# A nanobody against a tail assembly chaperone E/41/14-like protein

The surface this nanobody covered lay on a tail assembly chaperone E/41/14-like protein from Microbacteriaceae, and consisted mostly of helices, with a few loop residues alongside. All structures and changes in binding described here were computed, and none was measured.

Target sequence: MATVDITPSPRRKPLKVNYGDEQFLLSTRVPLELINAQDSIPRPKVMAGSQKDAYQQQVGIAVIAAFVENVIPEDFRAVLDLNDVAQVFEAWSEASGWGKSPSSDRSGGATKLSSSSNYDEAD

Starting nanobody: EVQLVESGGGLVQAGESLRLSCAASGSIANSLSAGWYRQPPGKQREGVAAIYLLDVLQYAESVKGRFAISKANAKNTVYLQMNSLRPEDTAVYYCKVLLVKGTYWGQGTQVTVSS

Backbone model:
Amino acid sequence: MATVDITPSPRRKPLKVNYGDEQFLLSTRVPLELINAQDSIPRPKVMAGSQKDAYQQQVGIAVIAAFVENVIPEDFRAVLDLNDVAQVFEAWSEASGWGKSPSSDRSGGATKLSSSSNYDEAD
Amino acid sequence: EVQLVESGGGLVQAGESLRLSCAASGSIANSLSAGWYRQPPGKQREGVAAIYLLDVLQYAESVKGRFAISKANAKNTVYLQMNSLRPEDTAVYYCKVLLVKGTYWGQGTQVTVSS
């Protein structure tokens, strides 16, 4: 009979978010959906600096959408204002270790959410 | 609660075009994402196209250059223009809208592409 003992990796603590008079707990485990969202934005083969910044903004926007859907509990989603999503994501990124890289000093598109999107567009 | 109703599916021959519409019962202007998924016969549902805030677009590799997603916020409607259709595009197509408050799906519309 073969047996294996596996010591589980250390868990990161949940993030407690105080939002007004309410408190919410966010898991700091990084869901696969965030990784998939990041990979879904095509990387240009050759980028100038401004094109790199635009790419990072697009990745951040896609990742924030996945973050809200897969990390934010439903009771928090019910009261969370769109304008506050980026701040919650930045705190969660730090707590979860998501986005650790040498270039993390520029947060990309994660901080560019606005209070409205008034685009009325058909392709 | 936002309700989504897809329309525009049907039976077409390979090489033809269809335009799908997804009408929402409420505002989608501030959706985090809006898009289309499809479930081919006997297969798992897969992503097709999405439009995020600031009009950031995403397409599955298999549909790039043939499909185009758009969103008309004044009409609360998401569109999928499907050109150069192939038999492998045969599926039930579902609309998805992600708001901060909730994730909403349509009931689906059948697209069948005959060779």

Residues are numbered sequentially along each chain, without an antibody numbering scheme. At the start, the binder's CDR1 and CDR2 loops covered a nonpolar stretch that included target I61, A62, A65 and V68, while CDR3 reached target E69, R77, L80, L82 and V85. A script chose the swaps, and each mutant was compared with its parent, the best design up to that point.

## L to Y at position 98, T to Y at position 103

In the Y98/Y103 mutant, the predicted hold on the target was far weaker. In the parent's CDR3, L98 had rested against target A65 and E69, and T103 had hydrogen bonded to target E69 and R77. The mutant could not be placed reliably, perhaps because the aromatic rings needed too much room. The starting design remained the parent.

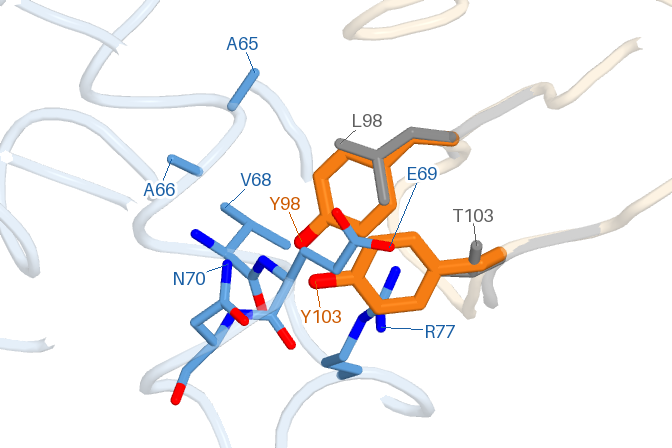
L to Y at 98 and T to Y at 103, overlaid on the parent's pose, with old side chains gray, new ones orange, and target residues including A65, E69 and R77 blue. These views use one predicted model apiece and draw its polar contacts as dashes; a bond that most other predictions lack is treated as absent in the text.

## S to K at position 33, Q to D at position 58

Once K33 and D58 were introduced, the modelled interaction was strengthened. In CDR1, S33 had made no lasting contact, and lysine just grazed target A65. In CDR2, Q58 had packed against and hydrogen bonded to target S40, which aspartate only brushed. The pose shifted, and binder V56 lost its packing on target I61. These contacts did not explain the gain. This mutant became the parent.

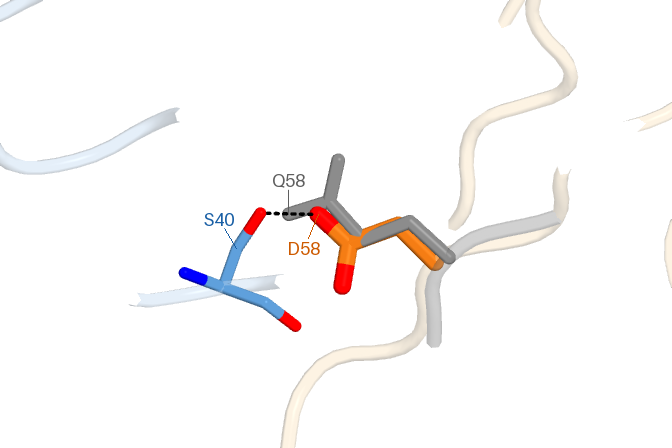
Q to D at binder position 58, beside target S40.

## V to S at position 56, V to H at position 100

The S56/H100 mutant was predicted to bind far less tightly and was dropped. Binder V56 had lain against target Q58. Binder V100 had nestled among target L80, L82 and V85, with a backbone hydrogen bond to R77. No dependable pose emerged, and a polar ring plausibly suited that greasy pocket poorly.

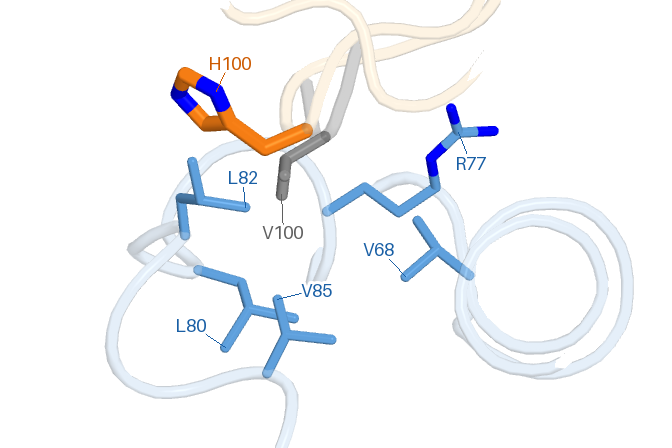
V to H at 100, overlaid on the parent's pose near target R77, L80, L82 and V85.

## A to V at position 34, D to W at position 58

With V34 and W58, the computed hold was weaker, so the parent stayed. Neither residue at CDR1 position 34 made steady contact with the target. Tryptophan packed against target S40 where aspartate had only skimmed it, but the added contact brought the pair no benefit.

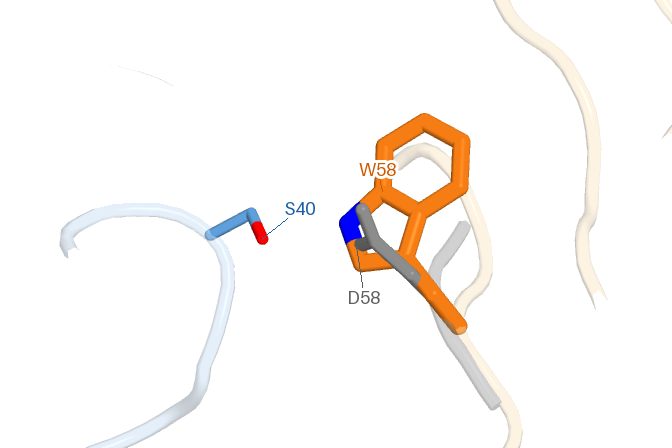
D to W at binder position 58, beside target S40.

## L to V at position 53, K to R at position 101

Introducing V53 and R101 undermined the predicted interaction, and neither was kept. In CDR2, valine packed against target I61, which leucine had hardly reached. In CDR3, arginine brushed target A78 as well as the R77 that lysine had grazed. The contacts offered no clear reason for the loss.

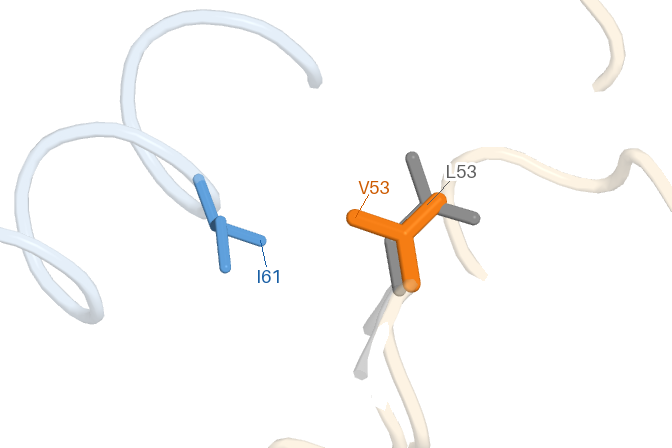
L to V at 53, beside target I61.

## Y to F at position 52, L to W at position 53

The F52/W53 mutant was expected to bind much less tightly and was discarded. Binder Y52 had covered target I61, A62 and A65, while L53 sat at the edge of I61. The mutant's placement was uncertain, and the effect of removing a hydroxyl could not be separated from that of adding a bulky neighbour.

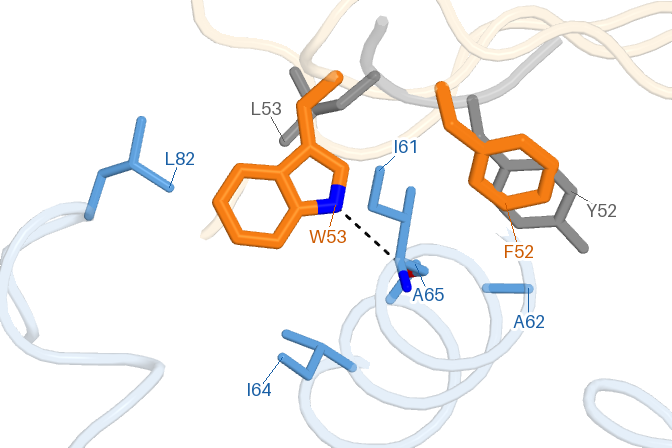
Y to F at 52 and L to W at 53, near target I61, A62, A65 and L82.

## L to R at position 53, K to D at position 96

In the R53/D96 mutant, the predicted hold was stronger. Arginine lightly touched target L82 in addition to the I61 that leucine had grazed, and binder V56 regained its packing on I61. In CDR3, K96 had formed a salt bridge with target E69, whereas aspartate made no steady contact. The bridge was evidently dispensable here, though neither swap could be credited alone. This mutant became the parent.

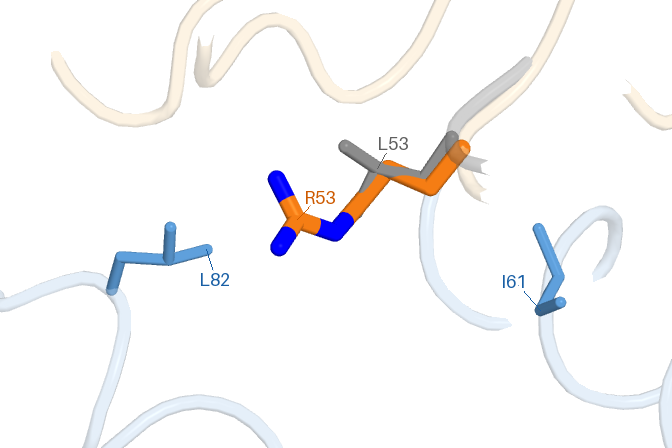
L to R at 53, near target I61 and L82.

## Y to D at position 52, L to Q at position 98

Once D52 and Q98 were in place, the modelled interaction was severely undermined, and both were rejected. Binder Y52 and L98 had both packed on target A65, from CDR2 and CDR3 respectively. Charged and polar replacements probably covered that nonpolar helix face poorly, and no trustworthy pose was found.

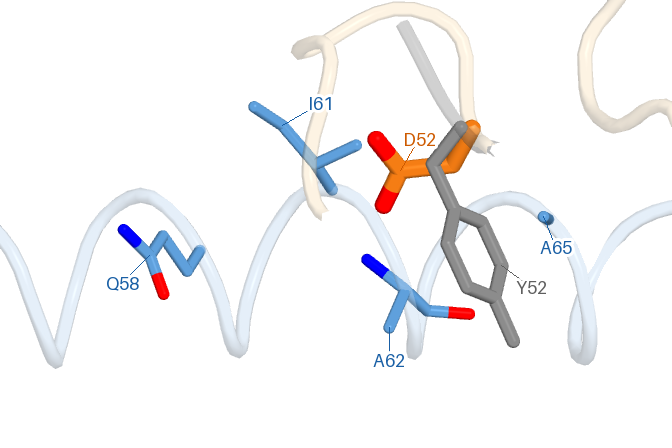
Y to D at 52, overlaid on the parent's pose near target I61, A62 and A65.

## V to L at position 100, G to Q at position 102

The L100/Q102 mutant was predicted to bind less tightly and was not kept. Leucine retained valine's pocket contacts and backbone bond, and also reached target V68 and D81. However, glutamine lost the backbone hydrogen bond that binder G102 had made to target R77, and binder N30 came off target L82. Those losses may have outweighed the extra packing.

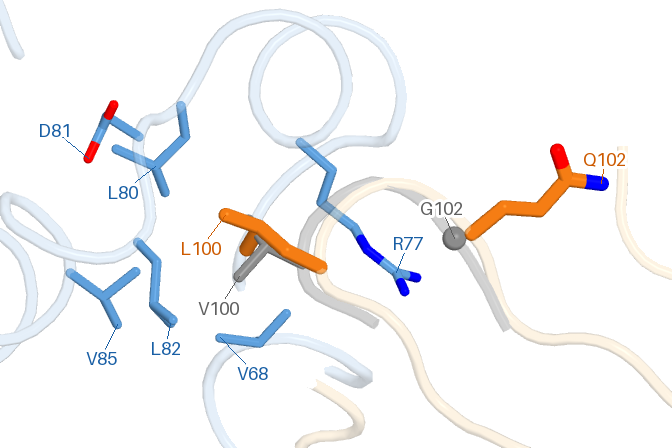
V to L at 100 and G to Q at 102, near target V68, R77, L80, L82 and V85.

## L to G at position 54, K to R at position 101

With G54 and R101, the computed hold was far weaker, and the parent was retained. Glycine lost the packing of binder L54 on target I61. The binder adopted a different pose, in which position 101 left target R77 and A78 and grazed S114 and S115. Removing the leucine may have loosened CDR2's anchorage.

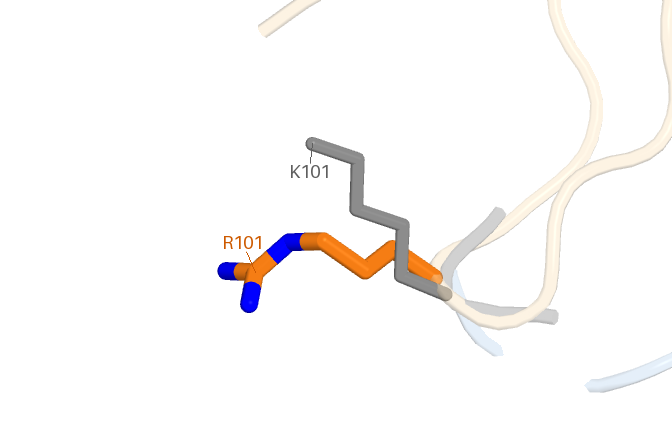
K to R at 101, with the parent overlaid on the new pose and no target residue close enough to draw.

## V to Y at position 100, T to K at position 103

Introducing Y100 and K103 greatly undermined the predicted interaction, so both were dropped. Binder V100 had occupied the pocket at target L80, L82 and V85, and T103 had hydrogen bonded to target R77. The mutant had no reliable pose. Tyrosine may have been too large, and lysine may have been repelled by the arginine.

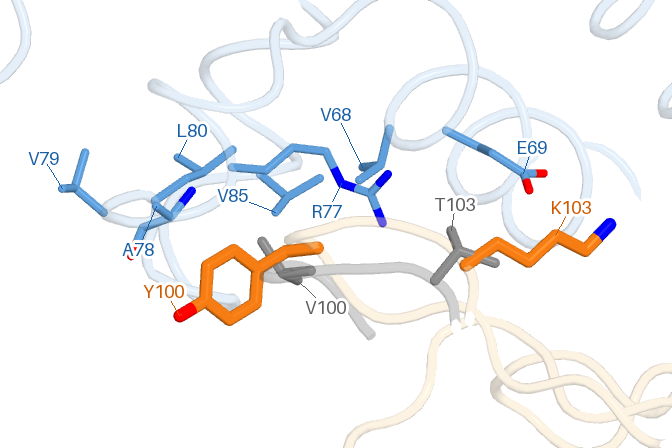
V to Y at 100 and T to K at 103, overlaid on the parent's pose near target E69, R77, L80 and V85.

## Y to K at position 52, L to I at position 99

The K52/I99 mutant was expected to bind far less tightly and was set aside. Lysine replaced the ring that had covered target I61, A62 and A65. Isoleucine added branching next to the backbone through which binder L99 had bonded to target R77. Either could have contributed to the lack of a settled pose.

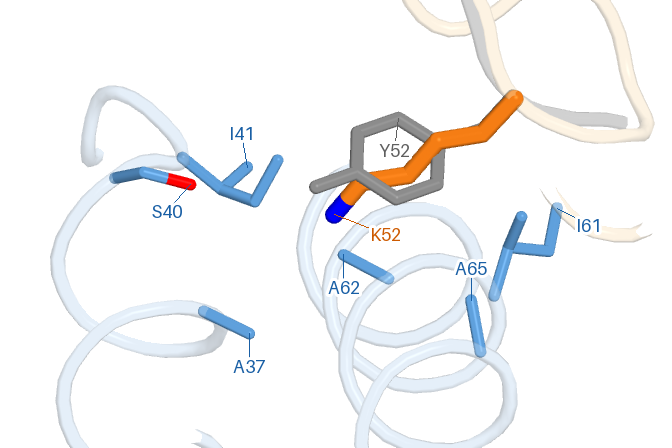
Y to K at 52, overlaid on the parent's pose near target I61, A62 and A65.

## V to L at position 100, G to D at position 102

In the L100/D102 mutant, the modelled hold was much weaker, and the parent stood. Binder V100 and G102 had both made backbone bonds to target R77, and the mutant could not be positioned with confidence. L100 had kept a pose when paired with Q102, suggesting that aspartate was the more disruptive replacement for glycine.

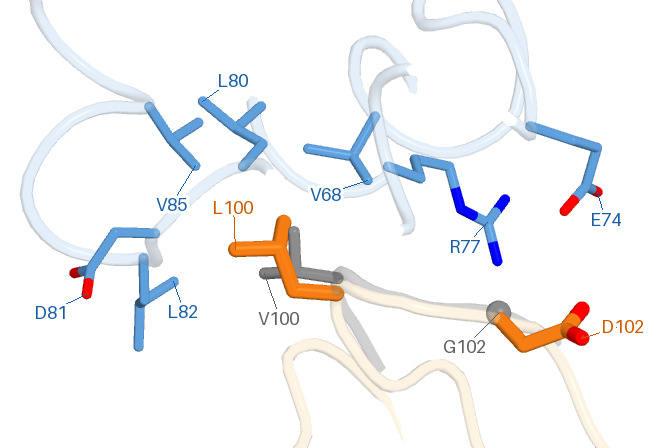
V to L at 100 and G to D at 102, overlaid on the parent's pose near target E74, R77, L80 and L82.

## R to F at position 53, K to R at position 101

Once F53 and R101 were introduced, the predicted interaction was sharply undermined, and neither was adopted. Phenylalanine packed on target I61 and I64, where arginine had skimmed I61 and L82. Position 101 still grazed target R77 and A78. Binder T103 gained a hydrogen bond to target E69, but G102 lost its backbone bond to target R77, possibly a costly exchange.

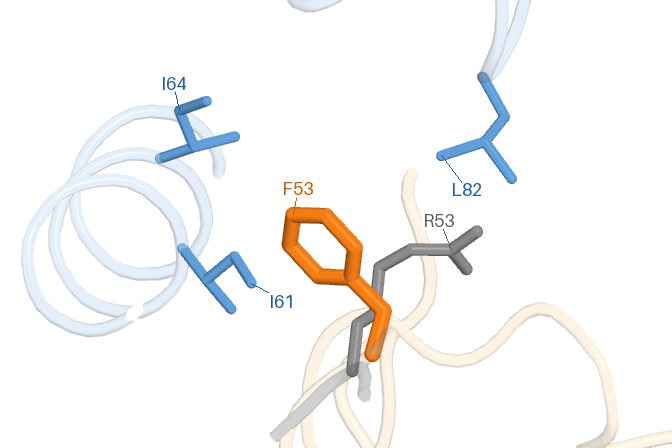
R to F at 53, near target I61, I64 and L82.

## R to L at position 53, D to N at position 58

The L53/N58 mutant was predicted to bind far less tightly and was discarded. Leucine brushed target I61 and L82 much as arginine had. Asparagine hydrogen bonded to target S40, including its backbone, where aspartate had made only glancing contact, and binder T103 gained a bond to target E69. The contacts left the decline unexplained.

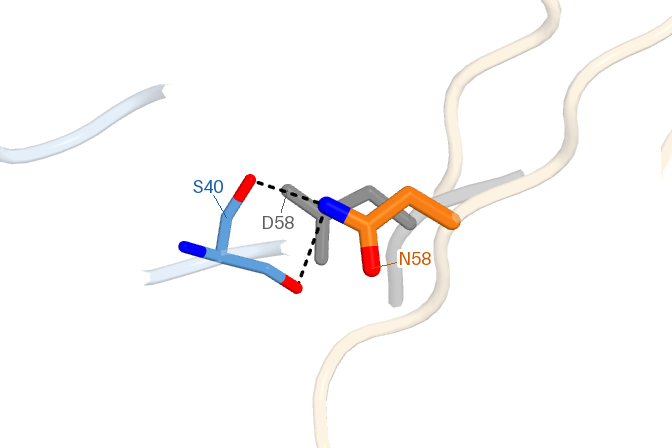
D to N at binder position 58, beside target S40.

## L to G at position 32, L to I at position 99

With G32 and I99, the computed hold was far weaker, leaving the parent in place. Glycine removed the CDR1 side chain that had packed on target A65 and V68, while binder position 99 had supplied a backbone bond to target R77. No convincing pose remained, plausibly in part because nonpolar cover was lost.

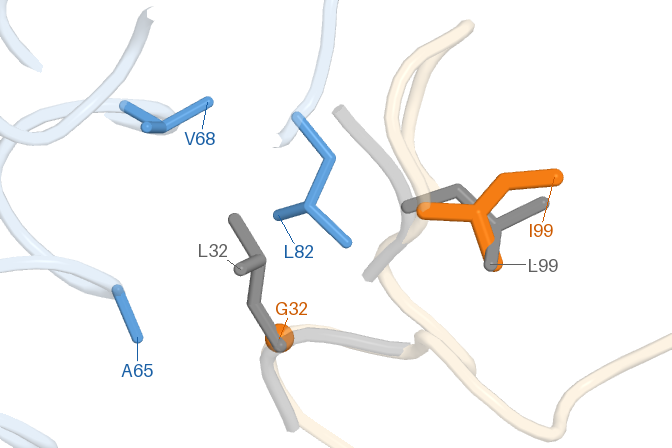
L to G at 32 and L to I at 99, overlaid on the parent's pose near target A65, V68 and L82.

## R to K at position 53, L to T at position 98

Introducing K53 and T98 severely undermined the modelled interaction, and both were dropped. Lysine preserved the charge at a position that only skirted target I61 and L82. The shorter, more polar threonine may have failed to replace leucine's packing on target A65 and E69, though the pose was too uncertain to tell.

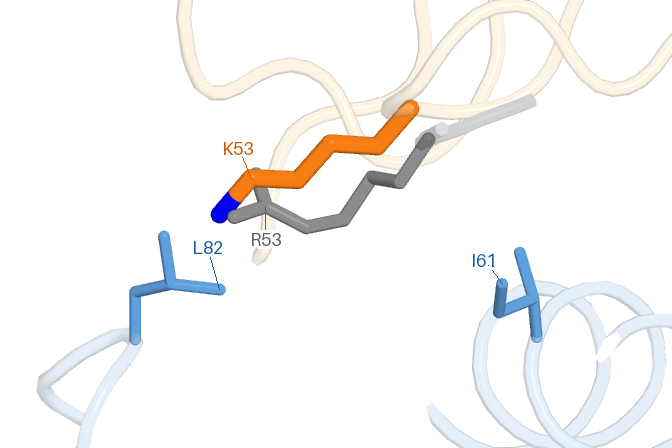
R to K at 53, overlaid on the parent's pose near target I61 and L82.

## L to R at position 32, G to E at position 102

The R32/E102 mutant was expected to bind much less tightly and was not kept. Arginine brought charge to where binder L32 had met the nonpolar target A65 and V68. Glutamate replaced the glycine bonded to target R77, but its opposite charge evidently did not rescue the pair, which had no dependable pose.

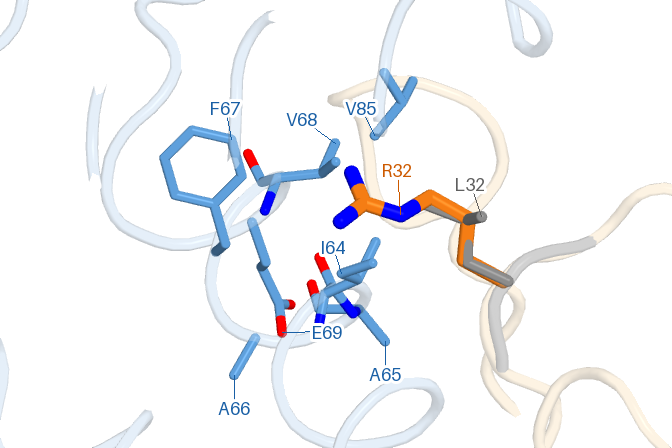
L to R at 32, overlaid on the parent's pose near target A65, V68 and E69.

## L to P at position 32, G to H at position 102

In the P32/H102 mutant, the predicted hold was far weaker, and the parent was retained. Proline may have distorted CDR1 where leucine had lain on target A65 and V68, and histidine may have crowded the backbone approach to target R77. No reliable pose was available to distinguish these possibilities.

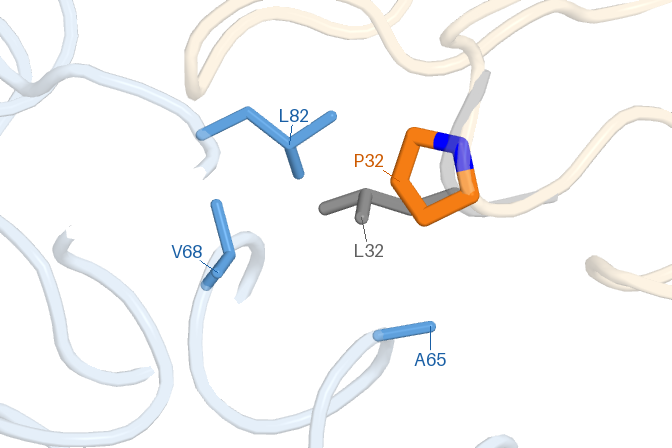
L to P at 32, overlaid on the parent's pose near target A65, V68 and L82.

## The resulting design

The best design carried S to K at position 33, L to R at position 53, Q to D at position 58 and K to D at position 96. It was predicted to bind far better than the starting nanobody, with a confidently modelled interface.

Final sequence: EVQLVESGGGLVQAGESLRLSCAASGSIANSLKAGWYRQPPGKQREGVAAIYRLDVLDYAESVKGRFAISKANAKNTVYLQMNSLRPEDTAVYYCDVLLVKGTYWGQGTQVTVSS

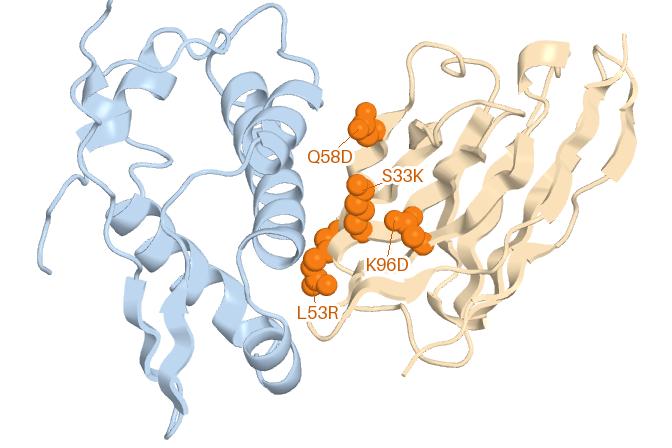
The final complex, with the target pale blue, the binder pale orange and side chains differing from the start as orange spheres.

## What this target wants from a binder

The predictions favored nonpolar cover of the target helix from I61 to V68, supplied by binder L32, Y52, L54, V56 and L98. They also favored a compact aliphatic residue, V100, among target L80, L82 and V85, with binder N30 resting against L82. Target R77 was held by the backbone of binder L99, V100 and G102 and by the small, polar T103. Every mutant that replaced G102 lost ground, suggesting that this position needs glycine's size or flexibility.

The favored charged residues, binder K33, R53, D58 and D96, made little or no direct contact, and their individual contributions remained unknown because swaps came in pairs. Extra contact with target S40 or I61 did not guarantee better predicted binding, and the salt bridge to target E69 was not required. With the same caution about pairs, the predictions argued against shrinking or charging the nonpolar contact residues, placing rings at binder positions 98, 100 or 103, and disturbing the CDR3 backbone beside target R77.